Biochemist: The target is UPF0250 protein GBM95_00095 from Sutterella, taken as this sequence: MTEAEKKDVVTIDSEVVQDKESEQLKEAVEQSEALMKFPMEFPIKVMGDASPSFPKEIIGITKSHFEDFDEKNVAVTWSRTRKYQCVTITVTARSREQLDDMYRALTACPMVKYAL

The starting nanobody, numbered sequentially along its chain, is: EVQLVESGGGVVQPGRSLRLSCAASGFTFSRYIDHWVRQAPGKGLEWIGNIMLFGFTKYNPSLKSLVTISRDDSTNTLYLQMNSLRAEDTAIYYCARQESDNLGDSDDIGDFHYWGKGTLVTVSS

In silico complex, binder last:
Amino acid sequence: MTEAEKKDVVTIDSEVVQDKESEQLKEAVEQSEALMKFPMEFPIKVMGDASPSFPKEIIGITKSHFEDFDEKNVAVTWSRTRKYQCVTITVTARSREQLDDMYRALTACPMVKYAL
Amino acid sequence: EVQLVESGGGVVQPGRSLRLSCAASGFTFSRYIDHWVRQAPGKGLEWIGNIMLFGFTKYNPSLKSLVTISRDDSTNTLYLQMNSLRAEDTAIYYCARQESDNLGDSDDIGDFHYWGKGTLVTVSS
């Protein structure tokens, strides 16, 4: 943040309306998570090391968690400044436990910066 | 319109604990990573940690023994628990959100797309 951010610190009066927005927040969260109905197509985006081994590592993790994974469902792009690579994979998720296991492996991987 | 609003800051004595909150509103159906970031007087932004989908967390190694990040999905509220506070923990604390649509846009913590206004924590005796 810069020294000229005094205008940004003086935010709009949003804080005053918290009670009504709190109810709307609860409803939005319930809709996003309560809609997981398996089996479902699930896109996973992973950002990490800009090395050639990074997409291979992500593909390997994916194969170990999803037997029917199709490697055609992989896209690899660069981050905006090319400091990182972004791997997008799409899997058929059959349970919440399957996704939890996948994300546990992704967050434990030292090459991975973000997964969502 | 999207908003992130931090609360819970204030003056606290050294050695005490404090929990900050960040309420998110106006976001549509999407997947996201929430971050806590702080800025001490005269210093740059310091990343504290994040919480990813399904509750998985990562922390700045220098802070991991002092902080815990959690999220209450039912209220769309992010929390930062800070323990054993010290004078050097005095800072403005921000929450920030990354969404799946713009993951690659933010190489550095200063480039996150959505930020709260911050809440001031002053640790003084």

Structural biologist: Every structure and binding outcome we discuss is a computed prediction rather than a measurement.

Biochemist: The first step is F29Y, in the binder's CDR1. What happens?

Structural biologist: Predicted affinity falls, so the starting design remains the running best. Neither Phe29 nor Tyr29 holds a lasting contact with the target. The binder sits differently with the added hydroxyl, but the contacts don't explain the loss.

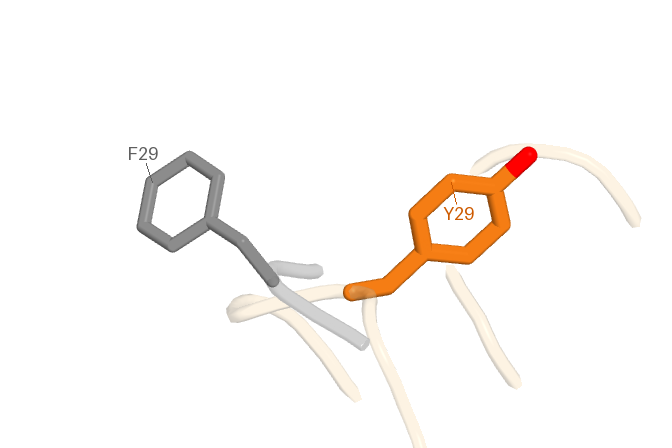
F29Y, with the old binder overlaid on the new pose, the old side chain gray and the new one orange; target residues, otherwise blue, are too distant to be drawn. These views use one predicted model apiece and draw its polar contacts as dashes; the text goes by what most predictions agree on, which may be fewer bonds.

Biochemist: What about I33M in CDR1 together with F56Y in CDR2?

Structural biologist: The pair is expected to hurt and is dropped. Met33 lies against the target's Tyr114 and Leu116, as Ile33 does. Tyr56 keeps Phe56's contacts with target Tyr103, Arg104 and Thr107 and adds a hydrogen bond to Arg104, but loses Asp100. The binder also moves, costing CDR3 contacts with target Tyr114, Leu116 and Arg80. Those losses may outweigh the new bond, though neither mutation can be blamed alone.

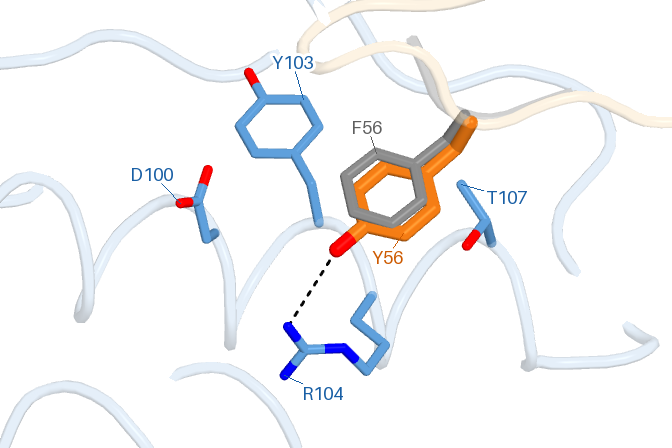
F56Y in overlay, beside target Asp100, Tyr103, Arg104 and Thr107.

Biochemist: How does K58Y, in CDR2, fare?

Structural biologist: Predicted affinity falls sharply, and Lys58 stays. The lysine rests on the target's Thr107 and hydrogen-bonds to the backbone of its Val112. Tyrosine only grazes those residues and target Lys113, and the binder is displaced. A rigid ring probably cannot reach that backbone as the flexible lysine does.

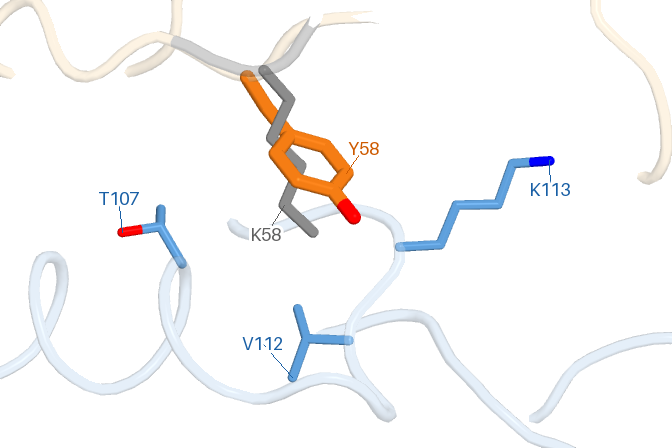
K58Y with target Thr107, Val112 and Lys113.

Biochemist: And F112K, in CDR3?

Structural biologist: It is expected to hurt badly, so it is discarded. The binder's Phe112 only brushes target Tyr114, yet with lysine there the complex cannot be placed reliably. So light a contact hardly explains that. Perhaps the ring supports the shape of CDR3 in a way a charged chain cannot.

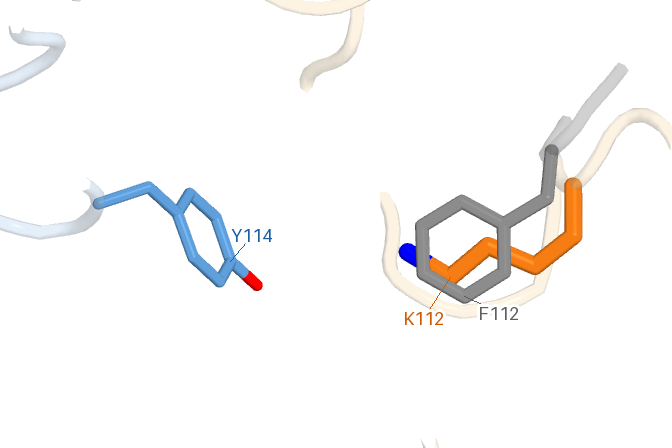
F112K next to target Tyr114.

Biochemist: What does G104E do in the same loop?

Structural biologist: Predicted affinity rises, making this the running best. Gly104 offers just a backbone hydrogen bond to the backbone of target Arg80. Glu104 keeps it, forms a salt bridge with target Lys45 and leans on Cys86. As the binder resettles, its Asp107 also bonds to the Arg80 backbone. The likely benefit is an acid placed within reach of the target's lysine.

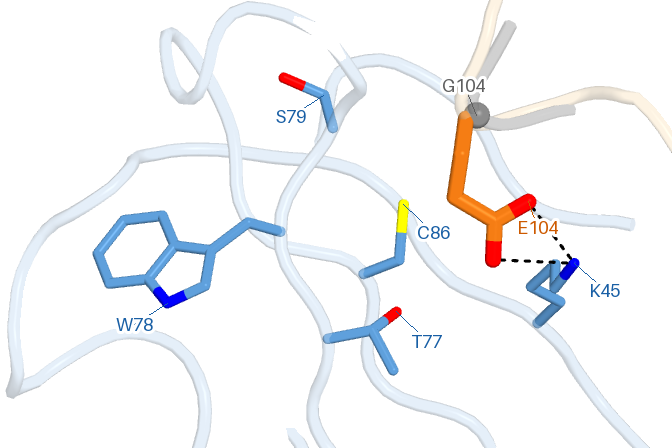
G104E in overlay, among target Lys45, Thr77, Trp78, Ser79 and Cys86.

Biochemist: With Glu104 in place, what comes of F54V in CDR2 plus D108N in CDR3?

Structural biologist: Predicted affinity falls steeply, and neither is kept. In the running best, Phe54 nestles among the target's Met36, Arg96, Leu99 and Tyr103, while Asp108 pairs with target Lys83. The mutant has no trustworthy placement from which to read contacts. Valine would fill less of that largely hydrophobic patch, and asparagine lacks the charge for a salt bridge, so either or both could be responsible.

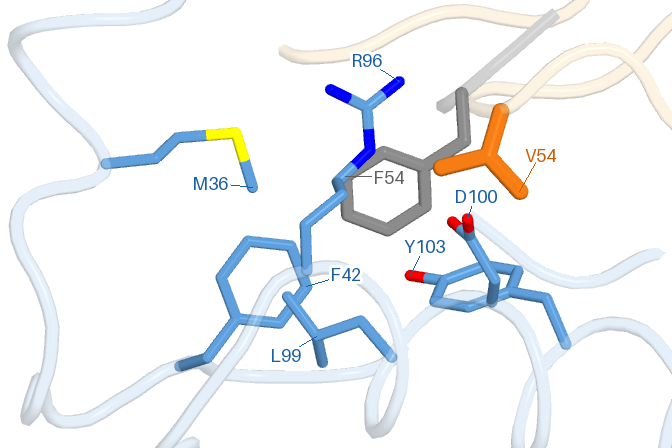
F54V with target Met36, Phe42, Arg96, Leu99, Asp100 and Tyr103.

Biochemist: What happens with F56N?

Structural biologist: This mutation is expected to hurt, so Phe56 remains. Its ring spans Asp100, Tyr103, Arg104 and Thr107 on a target helix, whereas asparagine reaches only Thr107. The binder moves too, and its Asp107 loses the bond to the target's Arg80 backbone. With the tyrosine variant also faring worse, a broad, nonpolar ring seems to suit this helix face.

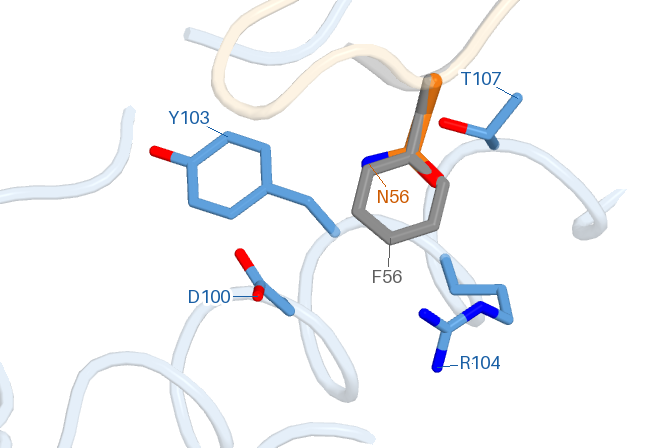
F56N in overlay, facing target Asp100, Tyr103, Arg104 and Thr107.

Biochemist: Does D111E, in CDR3, change anything?

Structural biologist: Predicted affinity holds about level, and the running best keeps Asp111. Although the binder adjusts its position, either acid forms a salt bridge with target Arg80. The long, flexible arginine can presumably accommodate both lengths.

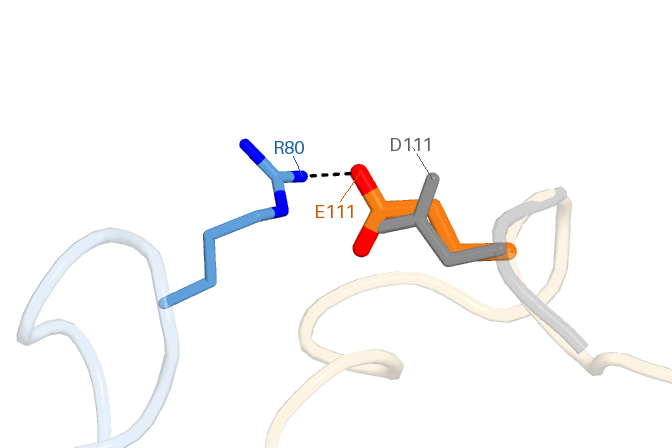
D111E beside target Arg80.

Biochemist: And the opposite exchange, E104D?

Structural biologist: It is expected to make little difference, so Glu104 carries on. With some repositioning, Asp104 preserves the salt bridge to target Lys45, the backbone bond to Arg80 and the contact with Cys86. That suggests charge matters more here than reach.

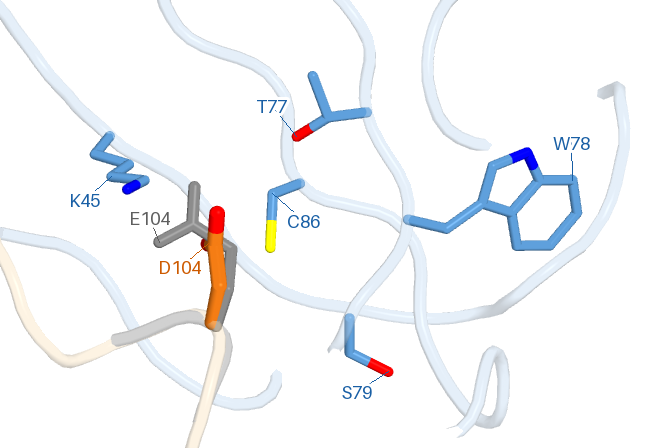
E104D with target Lys45, Thr77, Trp78, Ser79 and Cys86.

Biochemist: Back in CDR1, what about F29S?

Structural biologist: It is expected to help, and Ser29 joins the running best. Like phenylalanine, serine has no persistent target contact, but the binder settles differently. Its Leu103 now meets target Cys86, its Glu104 meets Ser79, and its Asp107 meets Lys83 while giving up the Arg80 backbone bond. The effect looks indirect: a small residue here may allow a better seating than either aromatic does.

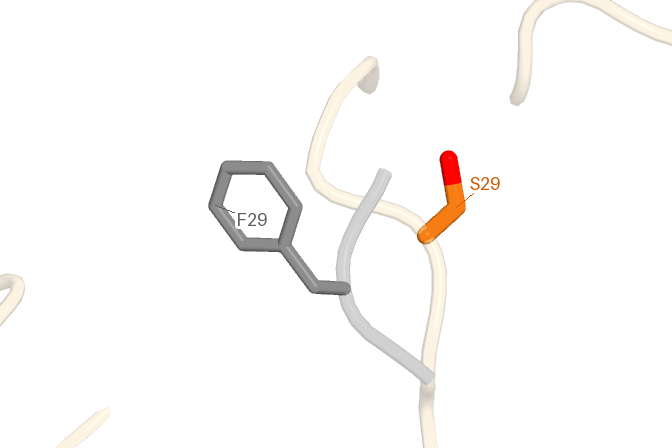
F29S in overlay, with no target residue near enough to be drawn.

Biochemist: How does S30T combined with D107E turn out?

Structural biologist: Predicted affinity is essentially unchanged, and the pair is not adopted. Binder position 30 has no stable contact as serine or threonine. Asp107 hydrogen-bonds to target Ser79 and Thr81 and touches Lys83 and Tyr84. Glu107 retains these except Lys83, and engages target Arg80 through a salt bridge and a bond to its backbone. Extra contacts need not bring a net gain.

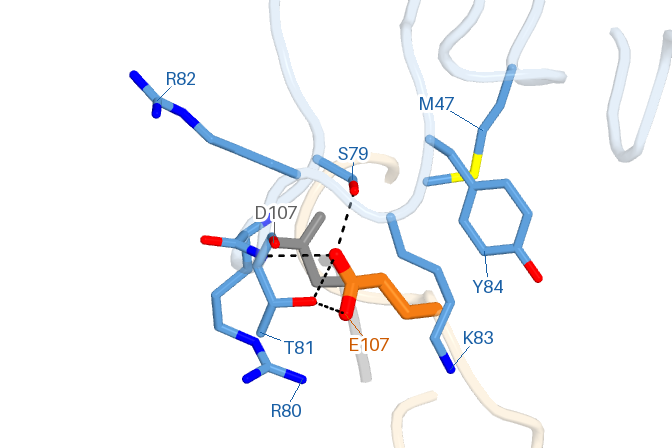
D107E with target Met47 and the stretch from Ser79 to Tyr84.

Biochemist: And S29Y with S30T?

Structural biologist: Predicted affinity falls, so both serines stay. Neither position engages the target steadily before or after, leaving the contacts uninformative. The result fits the earlier cost of tyrosine at binder position 29, although this step doesn't separate the mutations.

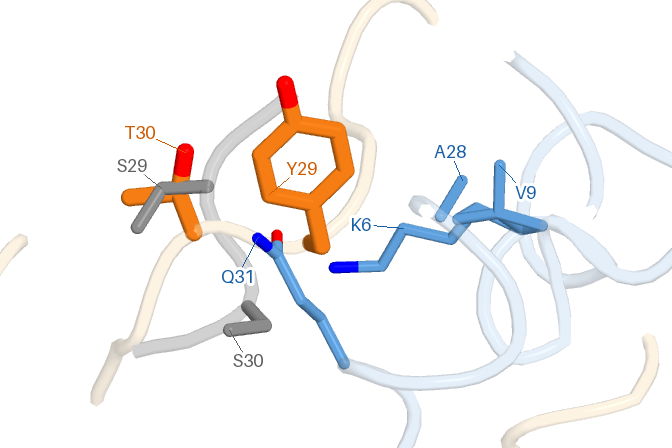
S29Y and S30T in overlay, with target Lys6, Val9, Ala28 and Gln31.

Biochemist: What follows from E104G and H113Q, both in CDR3?

Structural biologist: Together they are expected to hurt greatly, and both are left behind. Gly104 keeps the backbone bond to target Arg80 but gives up the glutamate's salt bridge to Lys45, hydrogen bond to Thr77 and contacts with Ser79 and Cys86. Binder residue 113 has no regular partner on the target either way. In the altered pose, the binder's Leu103 leaves Cys86, and its Arg31 trades packing against target Pro43 for hydrogen bonds to Tyr103 and the Leu116 backbone. Losing the acid plausibly matters, but this step alone cannot apportion the damage.

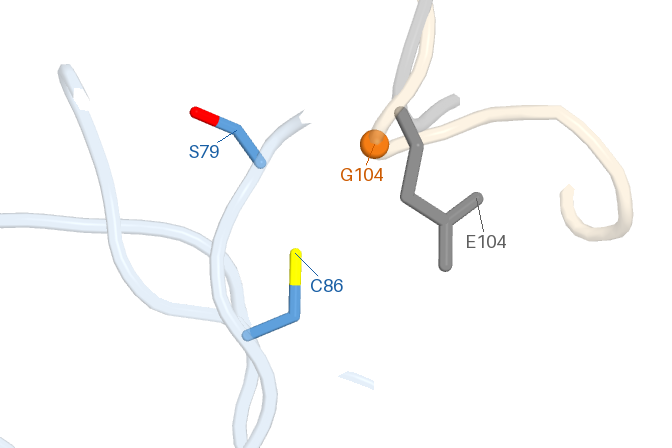
E104G in overlay, near target Ser79 and Cys86.

Biochemist: What about L53R, in CDR2, with E104F?

Structural biologist: Predicted affinity falls a long way, and the running best stands. Leu53 touches target Tyr103; Arg53 also reaches Phe42, Leu116 and the backbone of Gln31. Phe104, however, retains only the contact with target Cys86, losing all the glutamate's polar bonds. The binder reorients, breaking its Asp108 salt bridge with target Lys83 and bringing its Asp73 near the like-charged target Glu33. These costs probably exceed any gains, including binder Met52 meeting Tyr114 and Phe54 meeting Glu33, but each mutation's share is unknown.

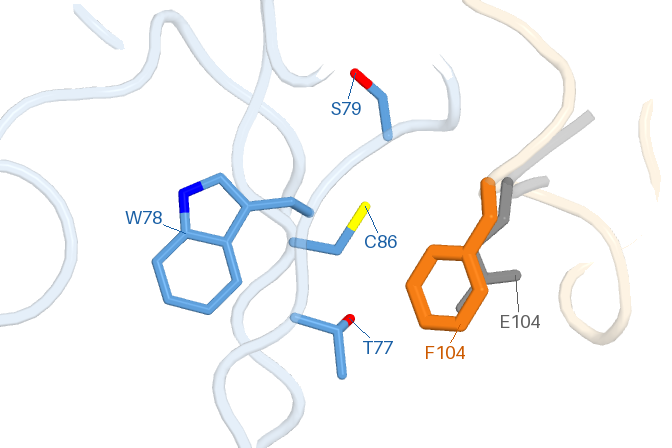
E104F in overlay, with target Thr77, Trp78, Ser79 and Cys86.

Biochemist: And E104G by itself?

Structural biologist: That is expected to hurt, so Glu104 is retained. Its side-chain contacts with target Lys45, Thr77, Ser79 and Cys86 vanish, leaving the Arg80 backbone bond, and binder Leu103 again parts from Cys86. This isolates the glutamate's value. The loss is milder than with H113Q included, suggesting that mutation has a cost of its own.

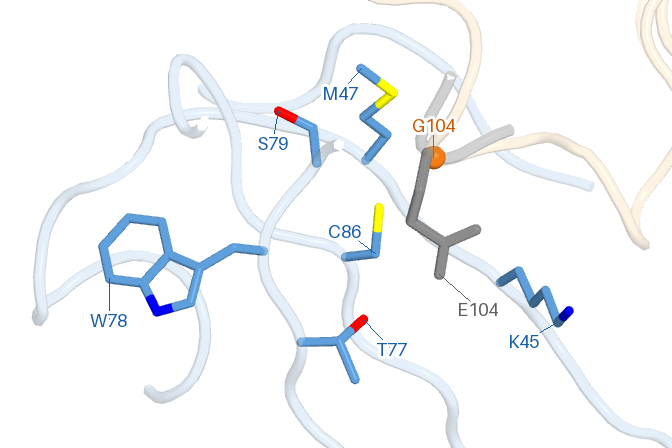
E104G with target Lys45, Met47, Thr77, Trp78, Ser79 and Cys86.

Biochemist: How does L53I compare?

Structural biologist: Predicted affinity barely moves, and Leu53 stays. Both isomers lie against target Tyr103, so similar hydrophobic bulk apparently serves equally well. The binder's Asp107 loses touch with target Lys83 at no evident cost.

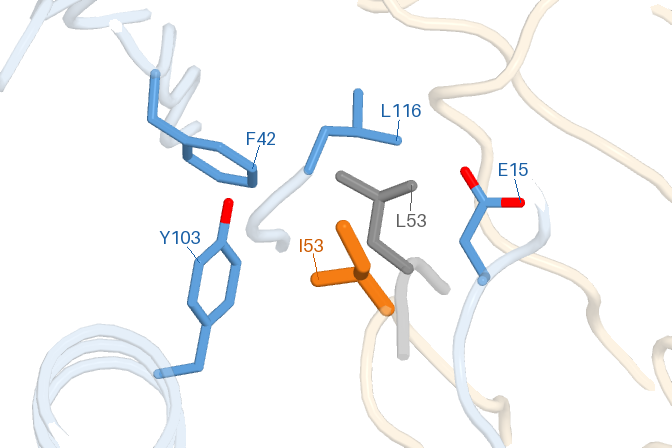
L53I with target Glu15, Phe42, Tyr103 and Leu116.

Biochemist: What does Y32I do in CDR1?

Structural biologist: It is expected to be roughly neutral and is not carried forward. Tyrosine and isoleucine each just skim target Leu116, which may be why exchanging them matters so little.

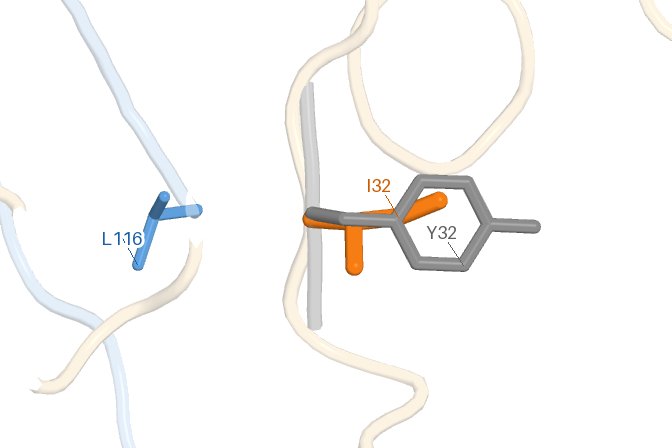
Y32I near target Leu116.

Biochemist: And I33L together with D107E?

Structural biologist: Predicted affinity rises, and both enter the running best. Leu33 covers target Tyr114 and Leu116, as Ile33 does. Glu107 maintains the hydrogen bonds to target Ser79 and Thr81 and the contact with Tyr84, loses Lys83, and now lies along Ser79 and Arg80, bonding to the latter's backbone. Leucine may fit the strand better, or the longer acid the loop. D107E is neutral alongside S30T, which hints at Leu33 or the combination, but neither mutation appears alone.

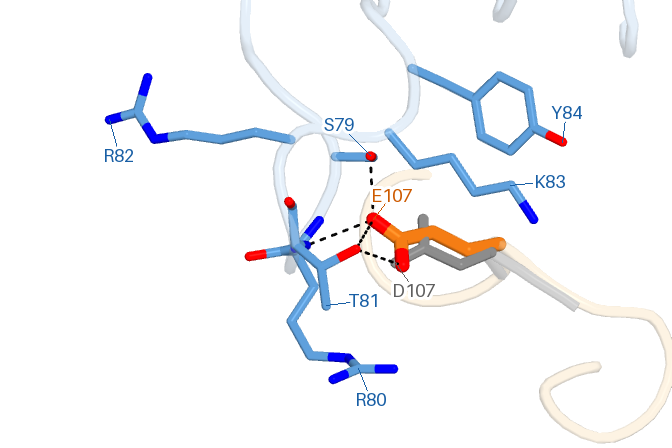
D107E in overlay, along target Ser79, Arg80, Thr81, Arg82, Lys83 and Tyr84.

Biochemist: Which design is best overall?

Structural biologist: The one carrying F29S, I33L, G104E and D107E. Its predicted affinity is far above that of the starting design, and its interface is modelled with confidence. Its sequence is: EVQLVESGGGVVQPGRSLRLSCAASGFTSSRYLDHWVRQAPGKGLEWIGNIMLFGFTKYNPSLKSLVTISRDDSTNTLYLQMNSLRAEDTAIYYCARQESDNLEDSEDIGDFHYWGKGTLVTVSS

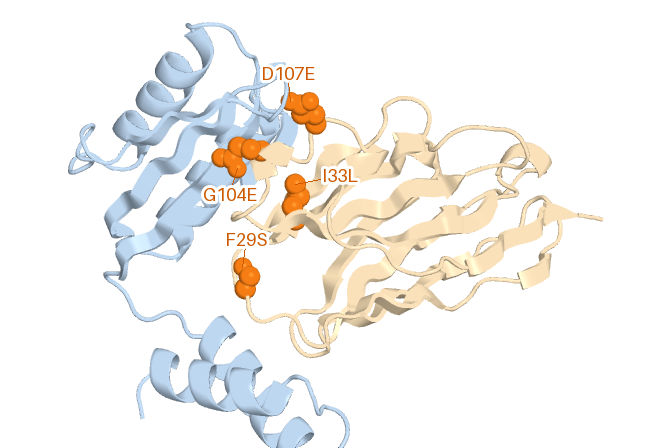
The whole final complex, with the target pale blue, the binder pale orange and the side chains changed by F29S, I33L, G104E and D107E as orange spheres.

Biochemist: So what does this target want from a binder?

Structural biologist: The predictions favor an acidic CDR3 facing the target's basic residues. The clearest case is glutamate or aspartate at binder position 104, paired with target Lys45. Either acid at 111 pairs with target Arg80, Asp108 meets target Lys83, and an acid at 107 hydrogen-bonds to the target's Ser79 and Thr81.

They also favor hydrophobic cover for the target's helix and strands. On the helix, the binder's Phe54, Phe56 and a leucine or isoleucine at 53 gather around target Tyr103, while its Lys58 reaches the nearby target Val112 backbone. On the strands, the binder's Leu33 and Leu103 cover target Tyr114 and Leu116, with its Phe112 also against Tyr114. Away from direct contact, serine is preferred to an aromatic at binder position 29.

The binder changes to avoid, on these predictions, are tyrosine at 29 or 58, asparagine at 56, lysine at 112 and removing the acid at 104. I33M with F56Y, F54V with D108N, and L53R with E104F are disfavored as pairs, and H113Q is suspect.